# Mutating a nanobody against a cyclophilin-like protein

The starting design is a 123-residue nanobody that sits with CDR3 across the strands of its target and CDR2 against a neighboring loop and short helix. The target is a cyclophilin TM1367-like domain-containing protein from unclassified Planctomycetota, possibly just one domain of it.

Target sequence: MTATLNDSNTAAELLKILPVDSTAQRWGDEVYFSIPLEAAAEDAQAEVPSGTIAYWPEGQGFCIFFGQTPYSPVNVLGQTDGDASEFSKVGAGDPIRIEKA

Starting nanobody: QVKLEESGGGSVQAGGSLRLSCAASGHTSGILASGWFRQVPGKEREGVARIFVKSGYTWYADSVRDRFTISQDNAKNTVYLQMNSLKLEDTAIYYCTLLQYDPDDPTLFVQVWGQGTQVTVSS

Backbone model:
Amino acid sequence: MTATLNDSNTAAELLKILPVDSTAQRWGDEVYFSIPLEAAAEDAQAEVPSGTIAYWPEGQGFCIFFGQTPYSPVNVLGQTDGDASEFSKVGAGDPIRIEKA
Amino acid sequence: QVKLEESGGGSVQAGGSLRLSCAASGHTSGILASGWFRQVPGKEREGVARIFVKSGYTWYADSVRDRFTISQDNAKNTVYLQMNSLKLEDTAIYYCTLLQYDPDDPTLFVQVWGQGTQVTVSS
């Protein structure tokens, strides 16, 4: 699945570290995983629509929301281009990779 | 390895209060967040509350907001759930959980679960 990044500073820094391979975690209708990006909070949001991709500063995590609100404020990075409900198929412990399209 | 021990569960009448505790032992470095899920028999488990170690930010499910309070004692690696104004629908098995960096590979997250403690609310 592809996603469209916004023009935030955090999104620009994310592009510098791609590709990333990690291991997925689940918390309700959210998939998240560790990434090697260190970034401060940037207009962090506590509510986001389904399909939002975001960065979690406290845990240095990449988050994909598909029905769950963030449990902590997150830097919004952009939106998935496809149907985000497809991430319901991702289980904890599944390998996950993000890369430039 | 991290081990979680829940305590404080039991039976209480509606309107009453209970306080759950969860103590972490073992490899307690790199803890990012702690929290509580609950499961009603025959239903999916649901998130109840979460607290983040560095920021102190707290999250609550709408069904428990303003009645439950999560807190932490970082010196004791212990998280607490104060449950006030308990209702019949709060009856469930309550599971402590924490999120930490994997001690064997700190580039990854790991979620650790307790064994669960029963909370029963009666009329």

Residues are numbered sequentially along each chain, not by an antibody scheme. In CDR3, F109 lies among target Q25, Y32, F33, S34, W56, G59 and G61. CDR2 touches target E58 and the Y71–P73 loop, while framework F37 rests on target W27.

All structures and binding effects here are computed by a model rather than measured. Each variant is compared with the template, the best design so far, and its mutations carry forward only if it replaces that template.

## F109->Y

What does adding a hydroxyl to this CDR3 ring do? Predicted binding is improved, and the variant becomes the template. Tyrosine keeps nearly all of phenylalanine's packing and the backbone hydrogen bond to target Q25. It adds hydrogen bonds to the backbone of target G59 and G61, which probably explains the gain.

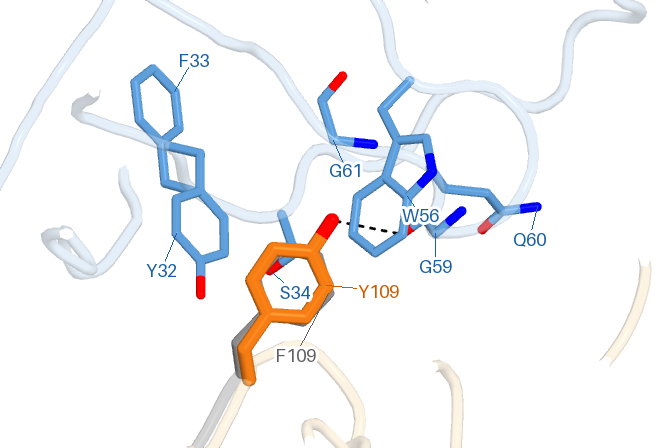
F109->Y beside target Y32, W56, G59 and G61, with the old side chain gray, the new one orange and target residues blue. Only one of the repeated predictions is pictured each time, with dashes for its possible hydrogen bonds; the text goes by what most predictions agree on, which may be fewer bonds.

## R50->K + L108->F

How does lysine in CDR2 fare alongside a ring in CDR3? The variant scores far below the template. R50 packs on target Y71 and L108 on target S22, but the variant has no reliable pose to compare. Lysine lacks arginine's flat guanidinium group and phenylalanine adds bulk, so either could be responsible.

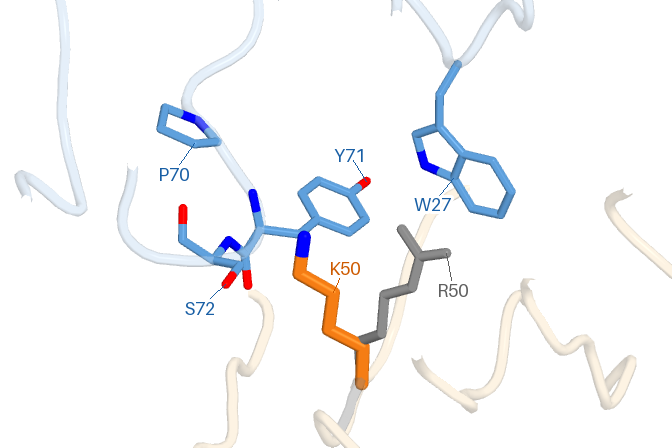
R50->K, overlaid on the template's pose, near target W27 and Y71.

## Y101->R + Y109->F

What happens when both of these CDR3 tyrosines change? Predicted binding is weaker. In the template, both hydrogen-bond to the backbone of target G59, and the model cannot place the variant confidently. Undoing the earlier gain at 109 may be enough to explain this, so arginine's share is unknown.

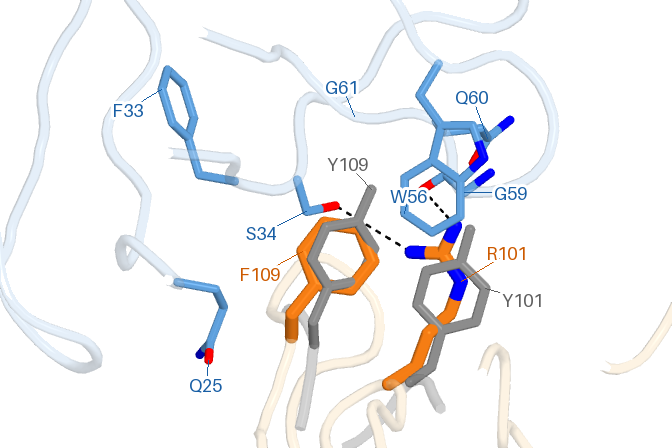
Y101->R + Y109->F near target S34, W56, G59 and G61.

## Y57->L

Does it matter whether this CDR2 residue is aromatic? Predicted binding is essentially unchanged, and the template stays. Tyrosine packs on target S72 and P73, leucine on Y71 and P73. A nonpolar side chain without a ring seems to cover this loop adequately.

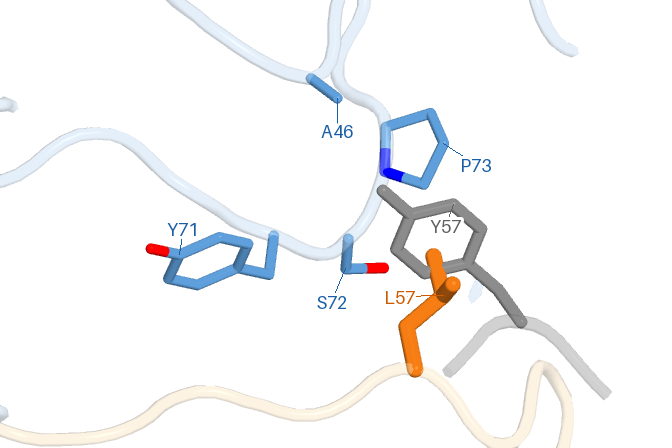
Y57->L beside target Y71, S72 and P73.

## R50->N

What does a shorter, neutral side chain do here in CDR2? The mutation is expected to reduce affinity. R50 lies against target Y71, whereas the asparagine variant's placement is uncertain. Asparagine may lack the reach and charge that suit arginine to an aromatic neighbor.

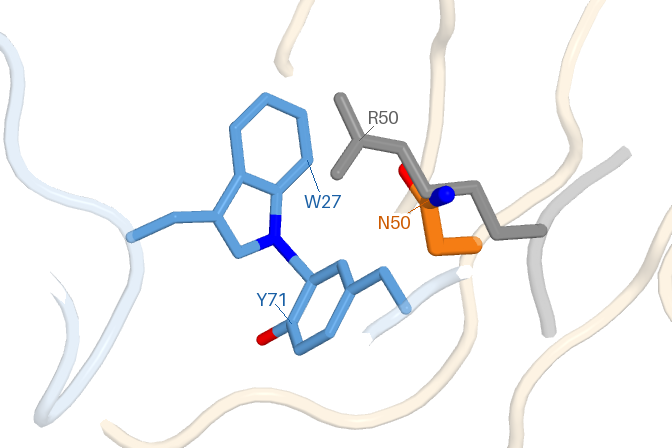
R50->N near target W27 and Y71.

## W59->K

How does lysine compare with tryptophan in CDR2? It scores about level with the template and is not kept. Lysine packs on target Y71 as tryptophan does, and adds hydrogen bonds to target T69, including its backbone. These may offset the smaller nonpolar surface.

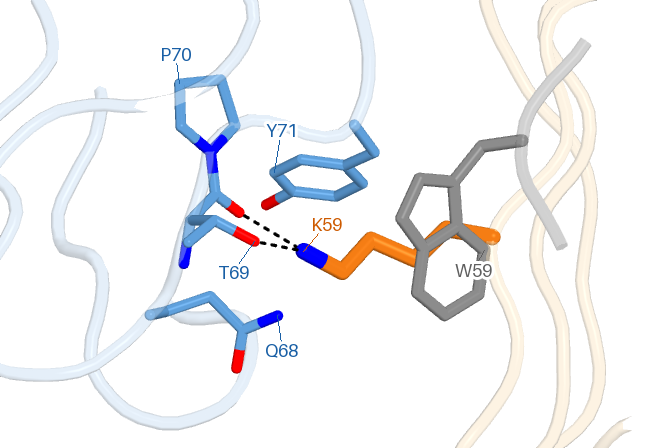
W59->K beside target T69 and Y71.

## S55->D

What follows from a negative charge at this CDR2 position? Predicted binding is much weaker. S55 hydrogen-bonds to target E58 through both backbone and side chain, and no dependable pose emerges with aspartate. A likely cause is that a hydrogen-bond donor gives way to a carboxylate that repels the glutamate.

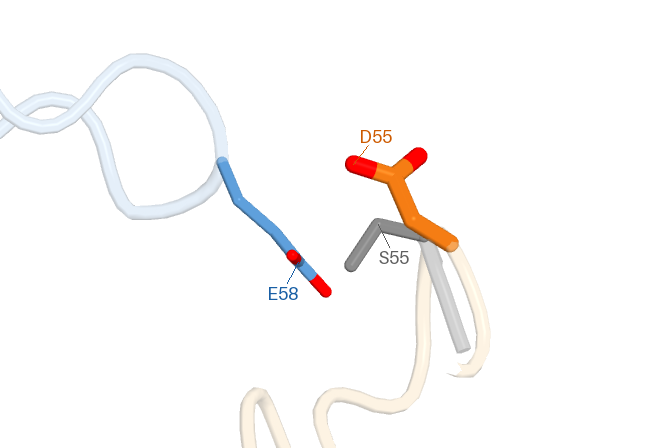
S55->D, overlaid on the template's pose, beside target E58.

## T107->K + L108->I

What comes of changing these CDR3 neighbors together? Predicted binding holds roughly steady, so the template remains. Position 107 bonds to target S34 through its backbone, which lysine can do as well as threonine. Leucine packs on target S22, while isoleucine only grazes S22, T23 and S34, apparently at little net cost.

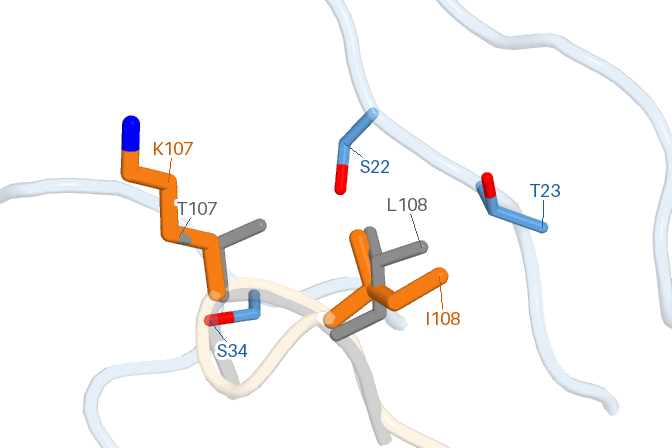
T107->K + L108->I beside target S22, T23 and S34.

## F52->Q + Y109->F

How does glutamine in CDR2 combine with phenylalanine in CDR3? The pair is far inferior by the score. F52 packs on target W56, Y71 and S72, and Y109 bonds to the backbone of target G59 and G61. Phenylalanine cannot make those bonds, but with two mutations and no trustworthy pose, glutamine's effect cannot be separated.

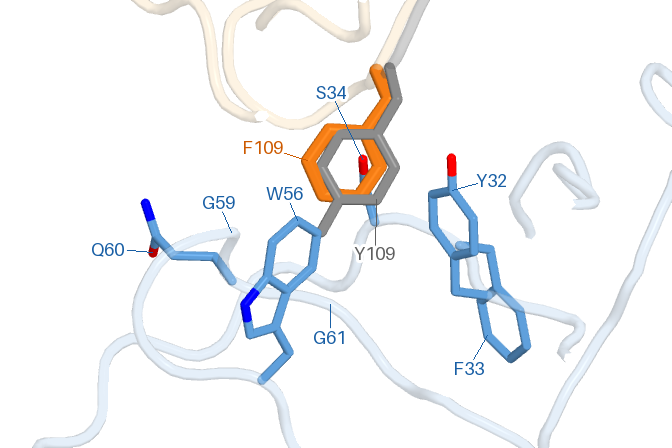
Y109->F near target Y32, W56, G59 and G61.

## F52->T

What does a small polar residue do at this CDR2 position? Predicted binding is stronger, making this the new template. Where phenylalanine packs on target W56, Y71 and S72, threonine just brushes W56, E58 and S72. Binder W59, meanwhile, gains a hydrogen bond to target T69. Removing bulk may let CDR2 settle more favorably.

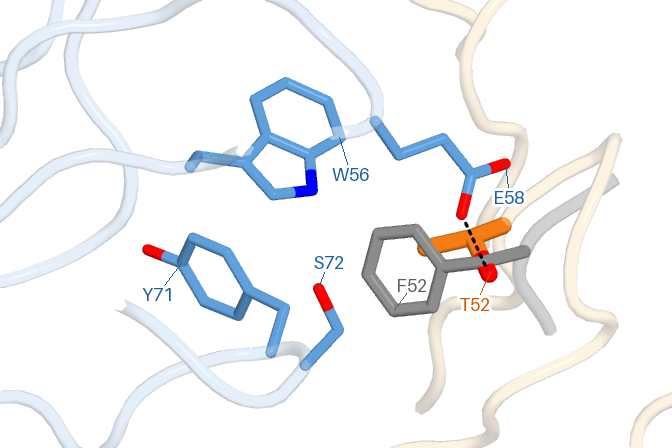
F52->T near target W56, E58, Y71 and S72.

## L108->Y

How does tyrosine compare with this CDR3 leucine? It scores below the template. Both pack on target S22, but contacts shift elsewhere. Binder R50 trades a hydrogen bond to target Y32 for bonds to the T69 and P70 backbone. Target Y71 loses binder Y57 and W59 and gains A33. The larger ring may nudge the whole nanobody into a less favorable position.

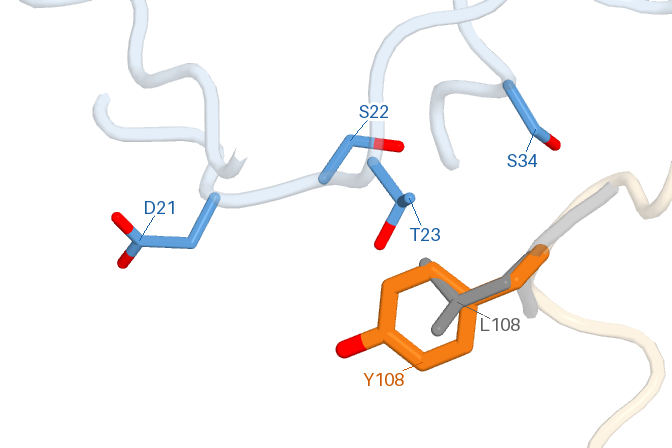
L108->Y beside target S22, T23 and S34.

## L32->N

What is the effect of a polar residue here in CDR1? Predicted binding is sharply reduced. L32 packs on target G59, and the model finds no convincing placement with asparagine. Glycine leaves a flat surface that leucine can cover, whereas an amide might be buried there without partners.

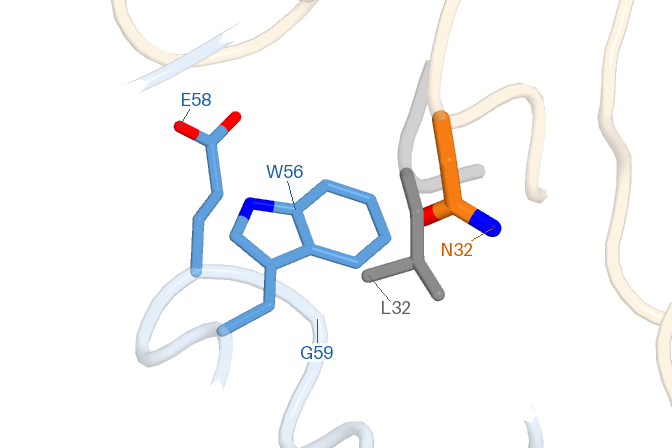
L32->N near target W56, E58 and G59.

## Y109->M

How does a flexible chain compare with this CDR3 ring? The variant is expected to have much lower affinity. Methionine still packs on target Y32, S34, W56 and G59 and gains a backbone bond to Q25. However, it loses packing on Q25 and F33 and the hydrogen bonds to G59 and G61. Binder R50 also lets go of target Y32, and binder W59 of target W27. The site appears to favor both ring and hydroxyl.

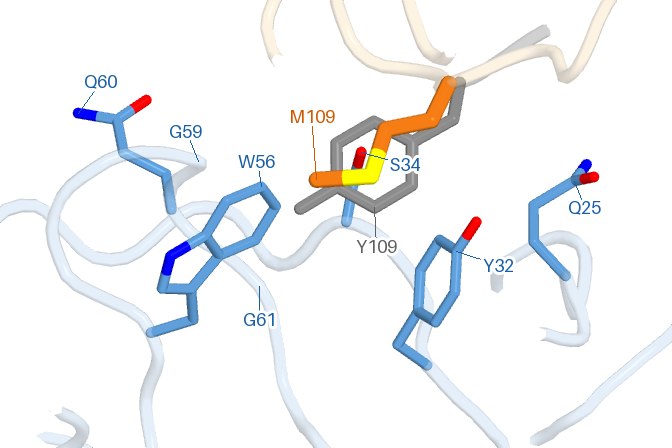
Y109->M among target Q25, Y32, W56, G59 and G61.

## T97->D + V110->L

What do aspartate and leucine do together in CDR3? The variant scores far above the template and replaces it. Neither residue touches much: D97 gives up threonine's faint contact with target W27, and L110 skims target Q25 as valine does. Elsewhere, binder A33 and T52 gain packing on target Y71, and L99 on Q25, while R50 and Q111 lose hydrogen bonds to target Y32. The gain may come from reshaping CDR3, but neither mutation can be credited alone.

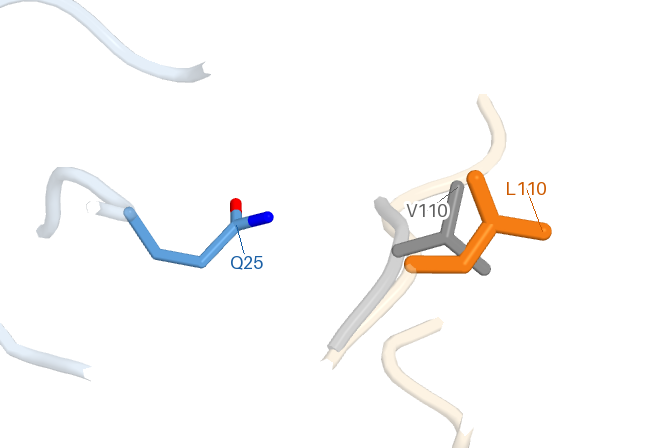
V110->L near target Q25.

## L110->H

What does histidine do at this CDR3 position? Predicted binding stays about the same, and leucine is retained. Both make only glancing contact with target Q25, so the target probably asks little of this side chain.

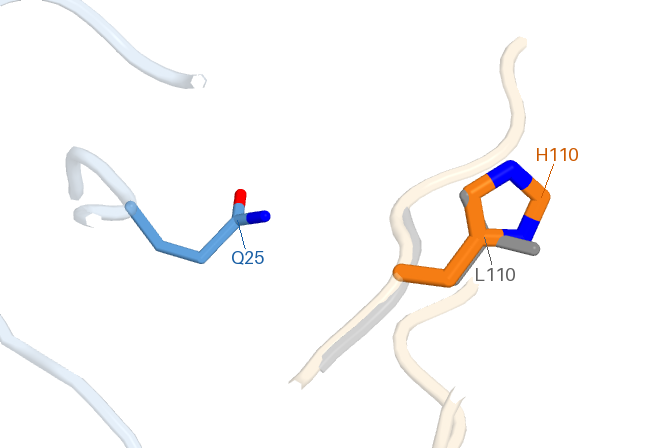
L110->H near target Q25.

## R50->L

How does a nonpolar residue compare with this CDR2 arginine? Predicted binding is greatly reduced. Leucine packs on target W27 and Y71 just as arginine does, yet binder A33 loses target Y71 and L99 loses target Q25. Together with the asparagine result, this suggests that arginine's length and charged, flat tip matter beyond simple contact.

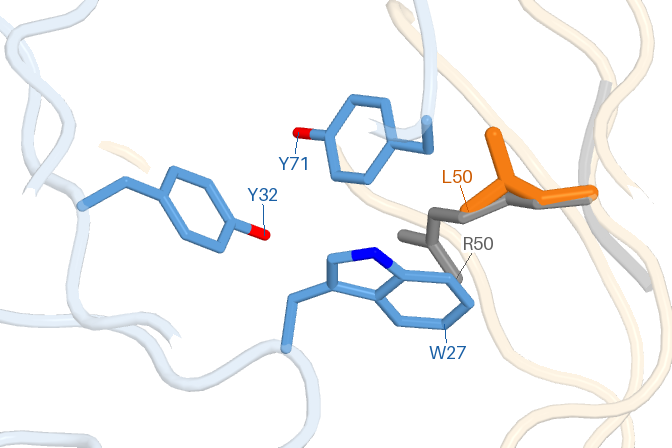
R50->L near target W27, Y32 and Y71.

## Y101->Q

What happens with glutamine in place of this CDR3 tyrosine? The variant is inferior by the score. Tyrosine hydrogen-bonds to the backbone of target G59, whereas glutamine bonds to target S34. The new bond seems a poorer substitute.

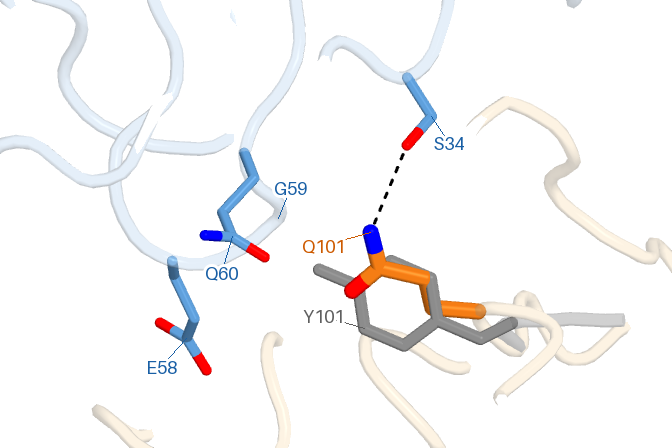
Y101->Q near target S34 and G59.

## The resulting design

The best design carries F52->T + T97->D + F109->Y + V110->L. It scores far above the start, and its interface is predicted with confidence.

Final nanobody: QVKLEESGGGSVQAGGSLRLSCAASGHTSGILASGWFRQVPGKEREGVARITVKSGYTWYADSVRDRFTISQDNAKNTVYLQMNSLKLEDTAIYYCDLLQYDPDDPTLYLQVWGQGTQVTVSS

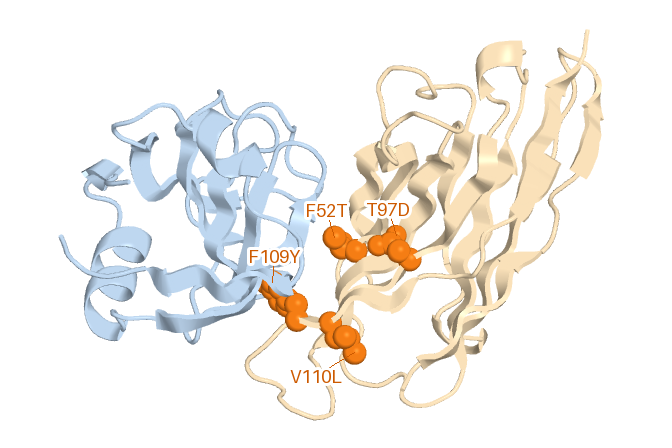
The final complex, with the target pale blue, the binder pale orange and side chains that differ from the start as orange spheres.

## What this target wants

The predictions favor tyrosine at binder 109, with its ring against target Y32 and W56 and its hydroxyl reaching the G59 and G61 backbone. Binder Y101 and a nonpolar L32 complete the hold on target G59. In CDR2, they favor arginine at 50 against target W27 and Y71, and small hydroxyl-bearing residues at 52 and 55, both of which bond to target E58 in the final model. Binder D97 and L110 are favored as a pair, apparently indirectly.

Binder positions 57, 59, 107 and 110 tolerate the alternatives tried. The predictions argue against a negative charge at 55, asparagine at 32, a bulky ring at 108, and replacing R50, Y101 or Y109.